Scientist: The target is cold shock-like protein CspD: MDIGIVKWFNNVKGFGFITSDVCEGDIFAHFSEIQAEGYRSLKVGQKVQFELVQGERGASASNITPISEKTL

The starting nanobody is: QVQLVETGGGLVQPGGSLRLSCTASGFTEPPDYMRWVRQAPGKGLEWLSGIYVEFGNKTYADSVKGRFTISRDNAKNTLYLQMNSLQPDDTAVYFCAASEFDHPGSSGSGGFKDYWGQGTQVTVSS

Co-folded model of the target and the binder:
């Protein structure tokens, strides 16, 4: 499990990209991999936990879990 | 009927360059993602590079970064791979592939539909 920041996400198309120290390039994020109750979308700058997968689309994220920014 | 056709393969000397083309037809809308994949003799498939068509994001495998450049001509529905500094271990069949992603507002399945070309041979040899 790795930590990343959402670079951008298009809610209509249902995909976007994450950046993370574990990968030099942008990491593809598809809405189907988002582990959240309700709607499956991400916001620019949102912190996420994910599993890095290398495959036919290059680097992609699996099991994307939004991380709360709120500590208290 | 979707069809992907690769051209531009051939024989080249070590250190040489080739530009591969892949012409797409039969799509009702442009695909979401296109990529180049190669298969060396007796080896499995190796992903090389991809481009997210609408947004222009490009990705490269470490093995080809700095030597290969992916690009696309949207008007011609044609994907390119510029290959420089070719070496004998770049010898392979090079395939073009395209993907259509499911949208959140559709069935919600999250699936991808992939289309493949038949490939073009690249041989790097003295």
């Amino acid at each position: 499990m790795d930590i990343g920041i959402v670079k951008w996400f298009n809610n209509v198309k249902g995909f976007g990209f994450i950046t993370s120290d574990v990968c030099e390039g942008d990491i593809f994020a598809h809405f189907s991999e988002i582990q959240a109750e309700g709607y499956r979308s991400l916001k620019v700058g949102q912190k996420v936990q994910f599993e890095l997968v290398q495959g036919e689309r290059g680097a992609s994220a699996s099991n994307i879990t939004p991380i709360s920014e709120k500590t208290l | 009927q979707v069809q992907l056709v690769e051209t531009g393969g051939g024989l080249v000397q070590p250190g040489g360059s080739l530009r591969l083309s892949c012409t797409a037809s039969g799509f009702t809308e442009p695909p979401d993602y296109m990529r180049w994949v190669r298969q060396a003799p007796g080896k499995g498939l190796e992903w090389l590079s991809g481009i997210y068509v609408e947004f222009g994001n490009k990705t490269y495998a470490d093995s080809v970064k700095g030597r290969f450049t992916i690009s696309r001509d949207n008007a011609k529905n044609t994907l390119y791979l510029q290959m420089n500094s070719l070496q004998p271990d770049d010898t392979a069949v090079y395939f073009c592939a395209a993907s259509e992603f499911d949208h959140p507002g559709s069935s919600g399945s999250g699936g991808f539909k992939d289309y493949w070309g038949q490939g073009t041979q690249v041989t790097v040899s003295s």

Colleague: All structures and binding effects here are computed predictions, not measurements.

Scientist: Numbering each chain sequentially, the first step edits the binder with Tyr33Gln/Phe55Ile. Tyr33 hydrogen-bonds to target Glu56's backbone and touches target Arg57; Phe55 meets target Trp8 and Phe15. Is predicted binding better, worse or the same?

Colleague: About the same, so the start remains the incumbent. Gln33 bonds to target Arg57's backbone, Ile55 contacts target Trp8 and Phe17, and binder Arg35 loses its salt bridge. Gains may offset losses.

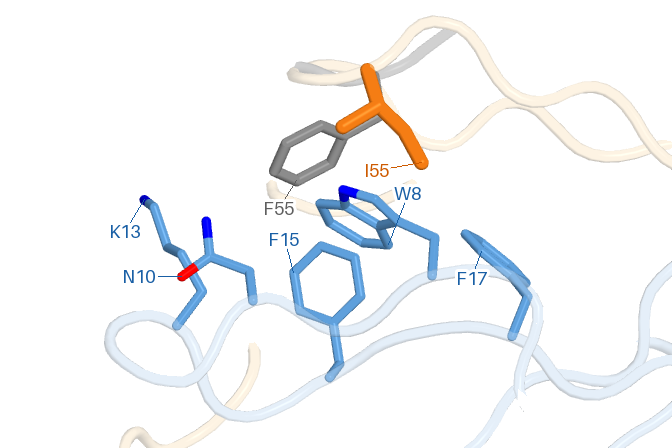
Phe55Ile near target Trp8, Phe15 and Phe17, with the old side chain gray, the new orange and target residues blue. The close-ups each come from a single predicted structure, whose polar contacts are dashed; the text goes by what most predictions agree on, which may be fewer bonds.

Scientist: In CDR3, Phe101 lies against target Phe15, Phe28, His30 and Arg57, while Gly110 grazes target His30, Phe31 and Ser32. Is the binder worse after Phe101Arg/Gly110Ala?

Colleague: Yes, it is predicted to bind far worse. No reliable pose emerges. A charge may suit that aromatic patch poorly, but either edit could be responsible.

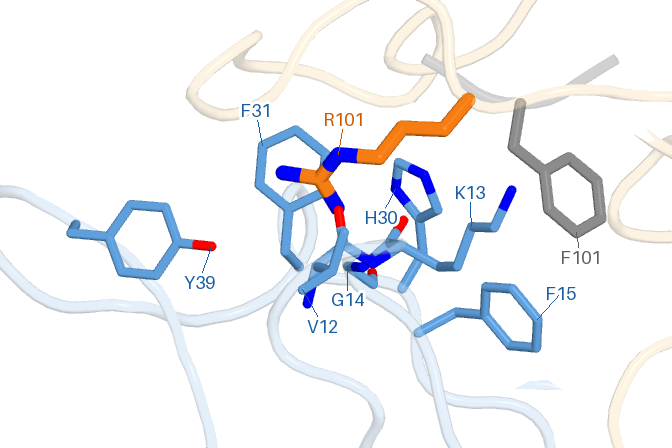
Phe101Arg with target Phe15, His30 and Phe31.

Scientist: Phe101Val/Pro104Ile changes that phenylalanine and a proline resting on target Gly14 and Phe31. Tighter or looser?

Colleague: Looser, by prediction, and the binder's placement is uncertain. Valine may be too small to replace the ring, though its effect isn't isolated.

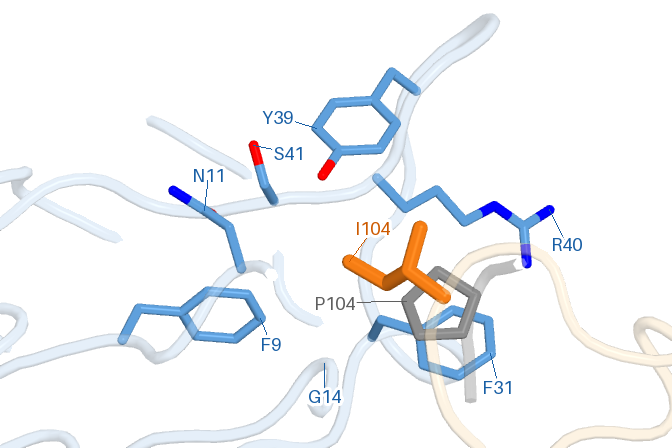
Pro104Ile with target Gly14, Phe31 and Tyr39.

Scientist: Binder Arg35 forms a salt bridge with target Glu56, and binder Phe112 contacts target His30 and Arg57. Does Arg35Asn/Phe112Asn improve or worsen binding?

Colleague: It worsens predicted binding. The new contacts are unclear, but short, neutral asparagines probably replace neither the charge pair nor the aromatic surface.

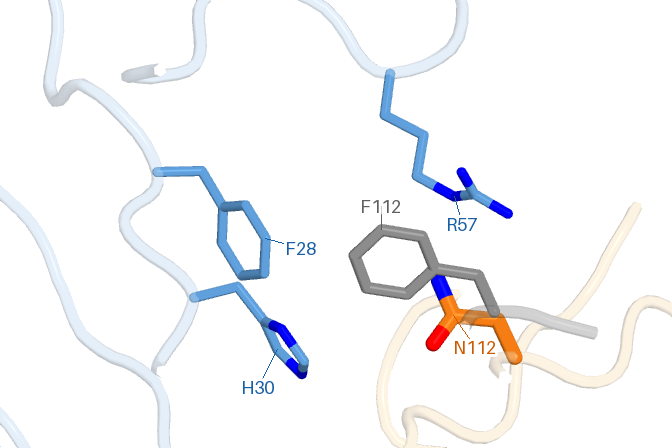
Phe112Asn with target Phe28, His30 and Arg57.

Scientist: Tyr33Ile/Gly110Ala alters the CDR1 tyrosine beside target Glu56 and Arg57, and the glycine skimming target His30. What happens to complex formation?

Colleague: It is predicted to be disfavoured, with no dependable geometry. Isoleucine cannot make a side-chain hydrogen bond, and alanine might restrict the loop.

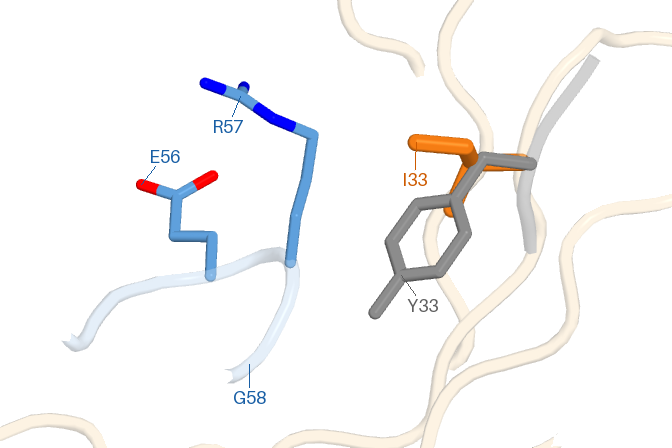
Tyr33Ile, laid onto the incumbent's pose, with target Glu56, Arg57 and Gly58.

Scientist: Phe55Ser/Pro104Gly replaces the rings touching target Trp8 and Phe15, and target Gly14 and Phe31, respectively. How well does this bind?

Colleague: Much less well than the incumbent, the prediction says. The pose is unresolved. Both edits remove nonpolar surface, and glycine may also loosen CDR3.

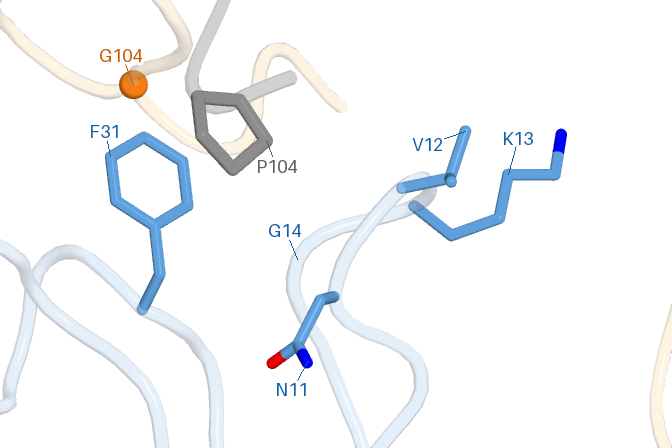
Pro104Gly, laid onto the incumbent's pose, with target Gly14 and Phe31.

Scientist: Binder Asp32 pairs with target Lys13, and its neighbour Tyr33 bonds to target Glu56's backbone. Is Asp32Gln/Tyr33Asp better, worse or the same?

Colleague: Far worse, as modelled, without a trustworthy pose. Plausibly it costs a salt bridge while putting negative charge near target Glu56.

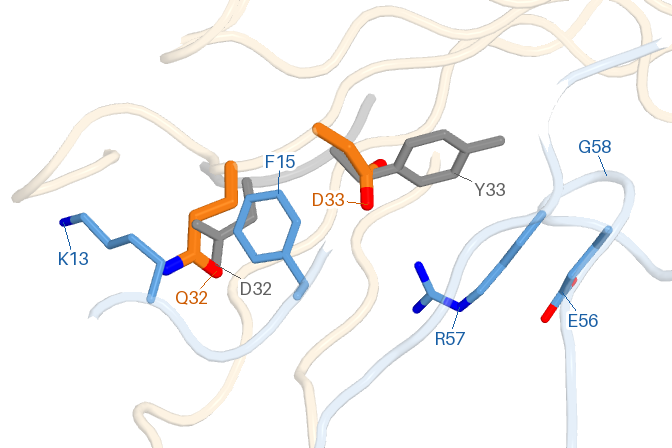
Asp32Gln/Tyr33Asp with target Lys13, Glu56 and Arg57.

Scientist: Binder His103 leans on target Lys13, next to the proline on target Gly14 and Phe31. Is binding worse after His103Thr/Pro104Tyr?

Colleague: No, it is expected to be about the same, so the start stays. Thr103 keeps the lysine contact, while Tyr104 spreads over target Asn11 through Gly14, Phe31 and Tyr39, and bonds to target Arg40's backbone. Binder Arg35 loses its salt bridge, perhaps cancelling those gains.

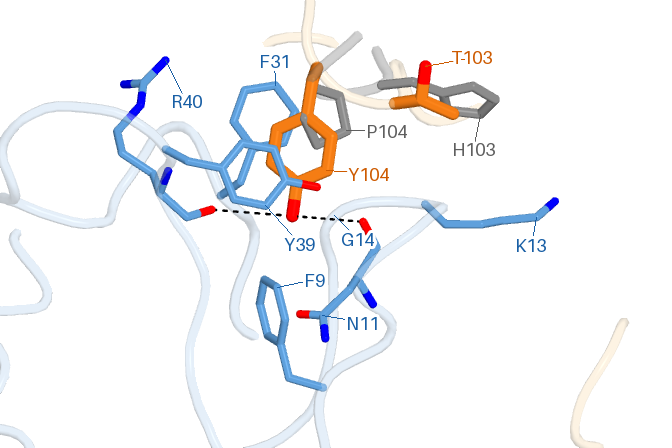
His103Thr/Pro104Tyr with target Lys13, Phe31, Tyr39 and Arg40.

Scientist: In CDR2, Tyr52 sits against target Phe17 and Phe28 and bonds to target Arg57's backbone. Tighter or looser after Tyr52Trp?

Colleague: Neither, really, in the prediction, so it isn't kept. Trp52 adds target Phe15 but drops the hydrogen bond, and binder Arg35 again loses its salt bridge. Broader packing seems to trade against polar contacts.

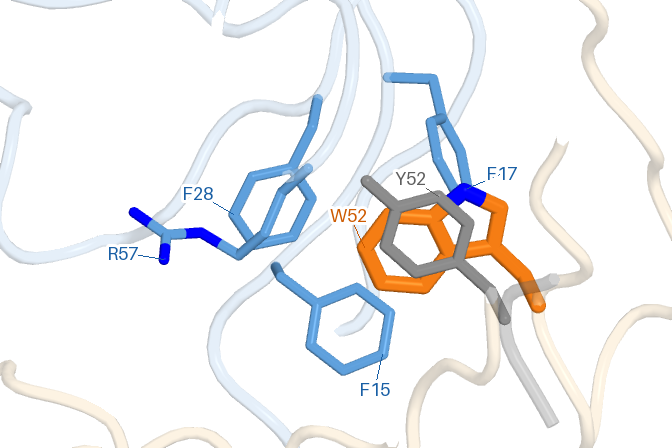
Tyr52Trp with target Phe15, Phe17, Phe28 and Arg57.

Scientist: Does His103Arg alone, at the position touching target Lys13, improve or worsen binding?

Colleague: It improves predicted binding and becomes the incumbent. Arg103 still contacts that lysine despite their like charges, and binder Thr59 now meets target Gly58. These contacts don't readily explain the gain.

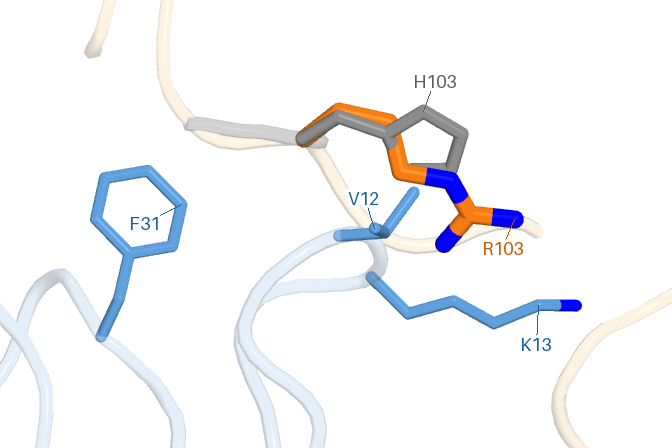
His103Arg with target Val12, Lys13 and Phe31.

Scientist: Tyr52Val/Phe112Val replaces one ring on target Phe17 and Phe28 and another on target His30 and Arg57. What is the outlook for complex formation?

Colleague: It is predicted to be disfavoured. The binder shifts, with Val52 against target Trp8, Phe15 and Phe17, and Val112 keeping the old partners. Valines probably fill these spaces less fully than rings.

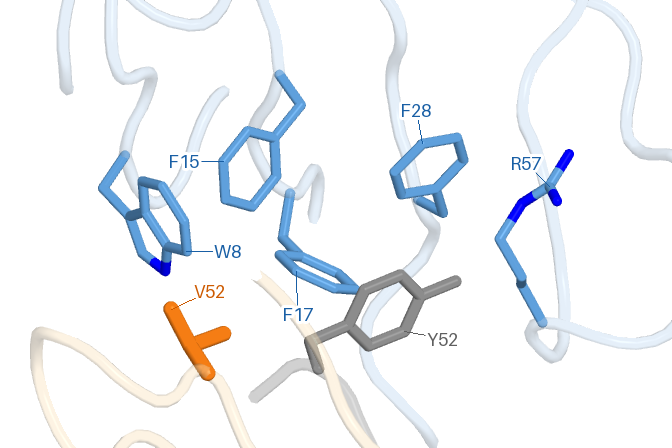
Tyr52Val with target Trp8, Phe15, Phe17 and Phe28.

Scientist: Binder Tyr33 now rests on target Glu56 and Arg57, keeping its hydrogen bond, and binder Gly110 brushes target His30 and Ser32. How well does Tyr33Trp/Gly110Pro bind?

Colleague: Much less well, according to the prediction, and no clear arrangement emerges. Tryptophan may crowd the site, or proline may distort CDR3.

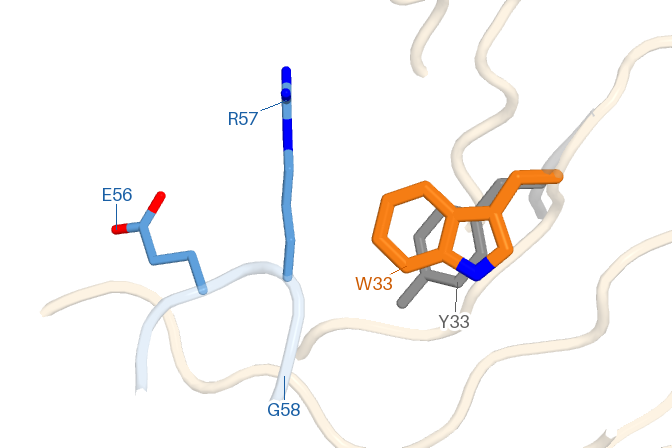
Tyr33Trp with target Glu56, Arg57 and Gly58.

Scientist: Binder Asp102 bonds through its backbone to target His30, and binder Arg103 adjoins target Lys13. Is Asp102Pro/Arg103Met better, worse or the same?

Colleague: Better, as computed, and both edits carry forward. Pro102 keeps the bond and also nestles against that histidine, while Met103 touches target Val12. Binder Glu54 loses its salt bridge to target Lys13, but a stiffer loop, added packing or relief of charge repulsion could outweigh that.

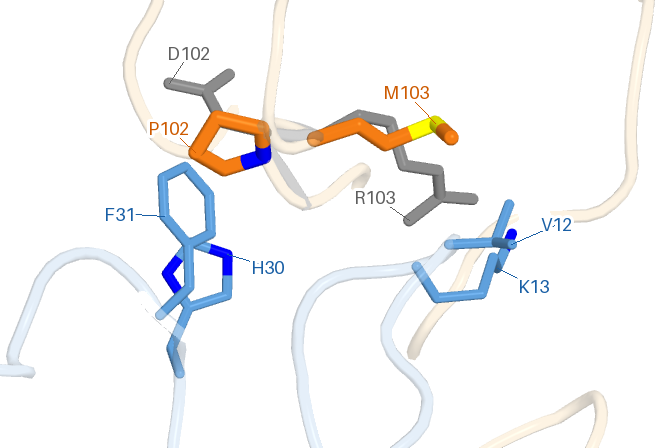
Asp102Pro/Arg103Met with target Val12, Lys13 and His30.

Scientist: Met103Asp/Pro104Ile changes the residues covering target Val12, Gly14 and Phe31. Is this worse than the incumbent?

Colleague: Yes, predicted binding is far worse. Ile104 keeps proline's partners, but Asp103 leaves target Val12 and only skims target Phe31. Binder Phe101 also loses target Arg57. A short, charged residue at 103 may sacrifice useful packing, though isoleucine could contribute.

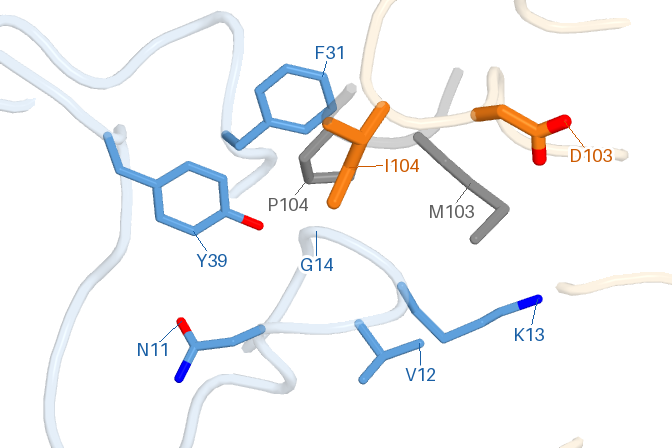
Met103Asp/Pro104Ile with target Val12, Gly14 and Phe31.

Scientist: Tyr33Phe/Met103His alters the tyrosine bonded to target Glu56's backbone and the methionine on target Val12. Tighter or looser?

Colleague: Much looser, as modelled. Phe33 touches target Arg57 without the hydrogen bond. His103 returns to target Lys13, as does binder Glu54's salt bridge. The missing hydroxyl may matter, and histidine has already ranked below arginine at 103, so both edits are suspects.

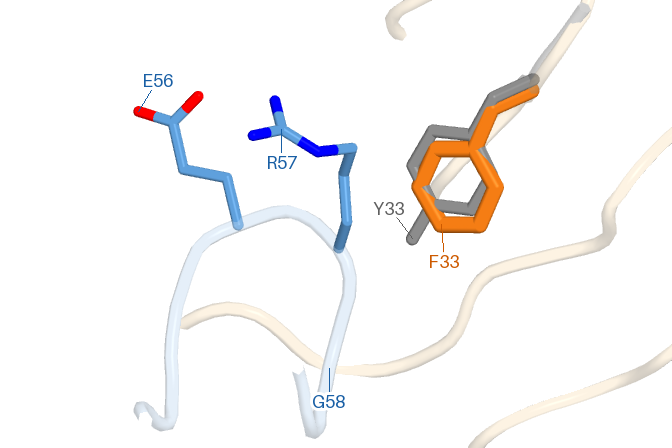
Tyr33Phe with target Glu56, Arg57 and Gly58.

Scientist: Binder Phe55 contacts target Trp8 and Phe15, while binder Gly105 has no consistent target partner. Does Phe55Gln/Gly105Arg improve or worsen binding?

Colleague: It improves predicted binding, and both edits stay. Gln55 spans target Trp8, Phe15 and Phe17; Arg105 finds no lasting contact. Glutamine's flat amide may suit those rings, but an indirect effect of arginine can't be excluded.

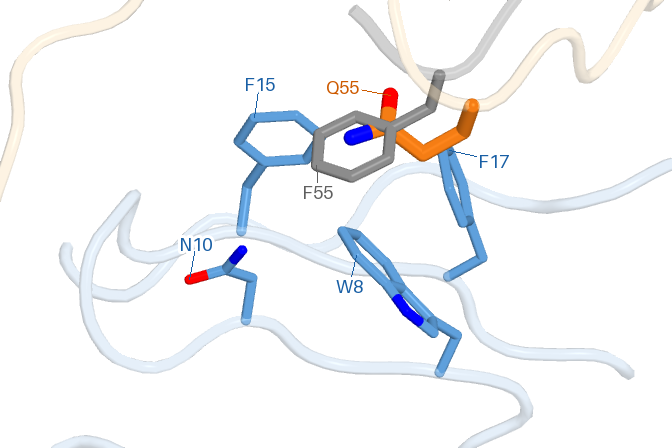
Phe55Gln with target Trp8, Phe15 and Phe17.

Scientist: Which design ranks best overall?

Colleague: The one carrying Phe55Gln/Asp102Pro/His103Met/Gly105Arg, predicted to bind far better than the start, with a confidently modelled interface: QVQLVETGGGLVQPGGSLRLSCTASGFTEPPDYMRWVRQAPGKGLEWLSGIYVEQGNKTYADSVKGRFTISRDNAKNTLYLQMNSLQPDDTAVYFCAASEFPMPRSSGSGGFKDYWGQGTQVTVSS

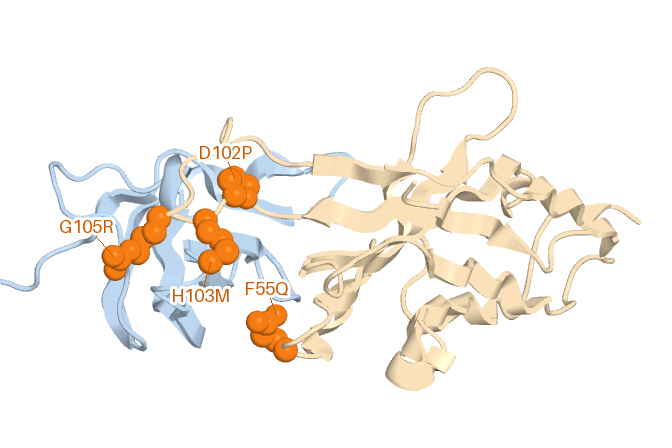
The final complex, target pale blue and binder pale orange, with side chains differing from the start as orange spheres.

Scientist: What does this target want from a binder?

Colleague: The predictions favour covering its aromatic face. Binder rings at 52, 101 and 112 together meet target Phe15, Phe17, Phe28 and His30. Position 55 reaches target Trp8 and need not be aromatic. In CDR3, the favoured run is Pro102, Met103 and Pro104, lying on target His30, Lys13, Gly14 and Phe31 in the final model.

Around that core, they favour acidic binder residues at 32 and 54 for target Lys13, binder Arg35 for target Glu56, and a side chain at 33, such as tyrosine, that can donate a hydrogen bond to the target backbone at Glu56 or Arg57.

They argue against shrinking the binder's rings at 52, 101 and 112, charging 101, placing aspartate at 33 or 103, or replacing Gly110. Those warnings all come from paired edits, so each position's share remains uncertain.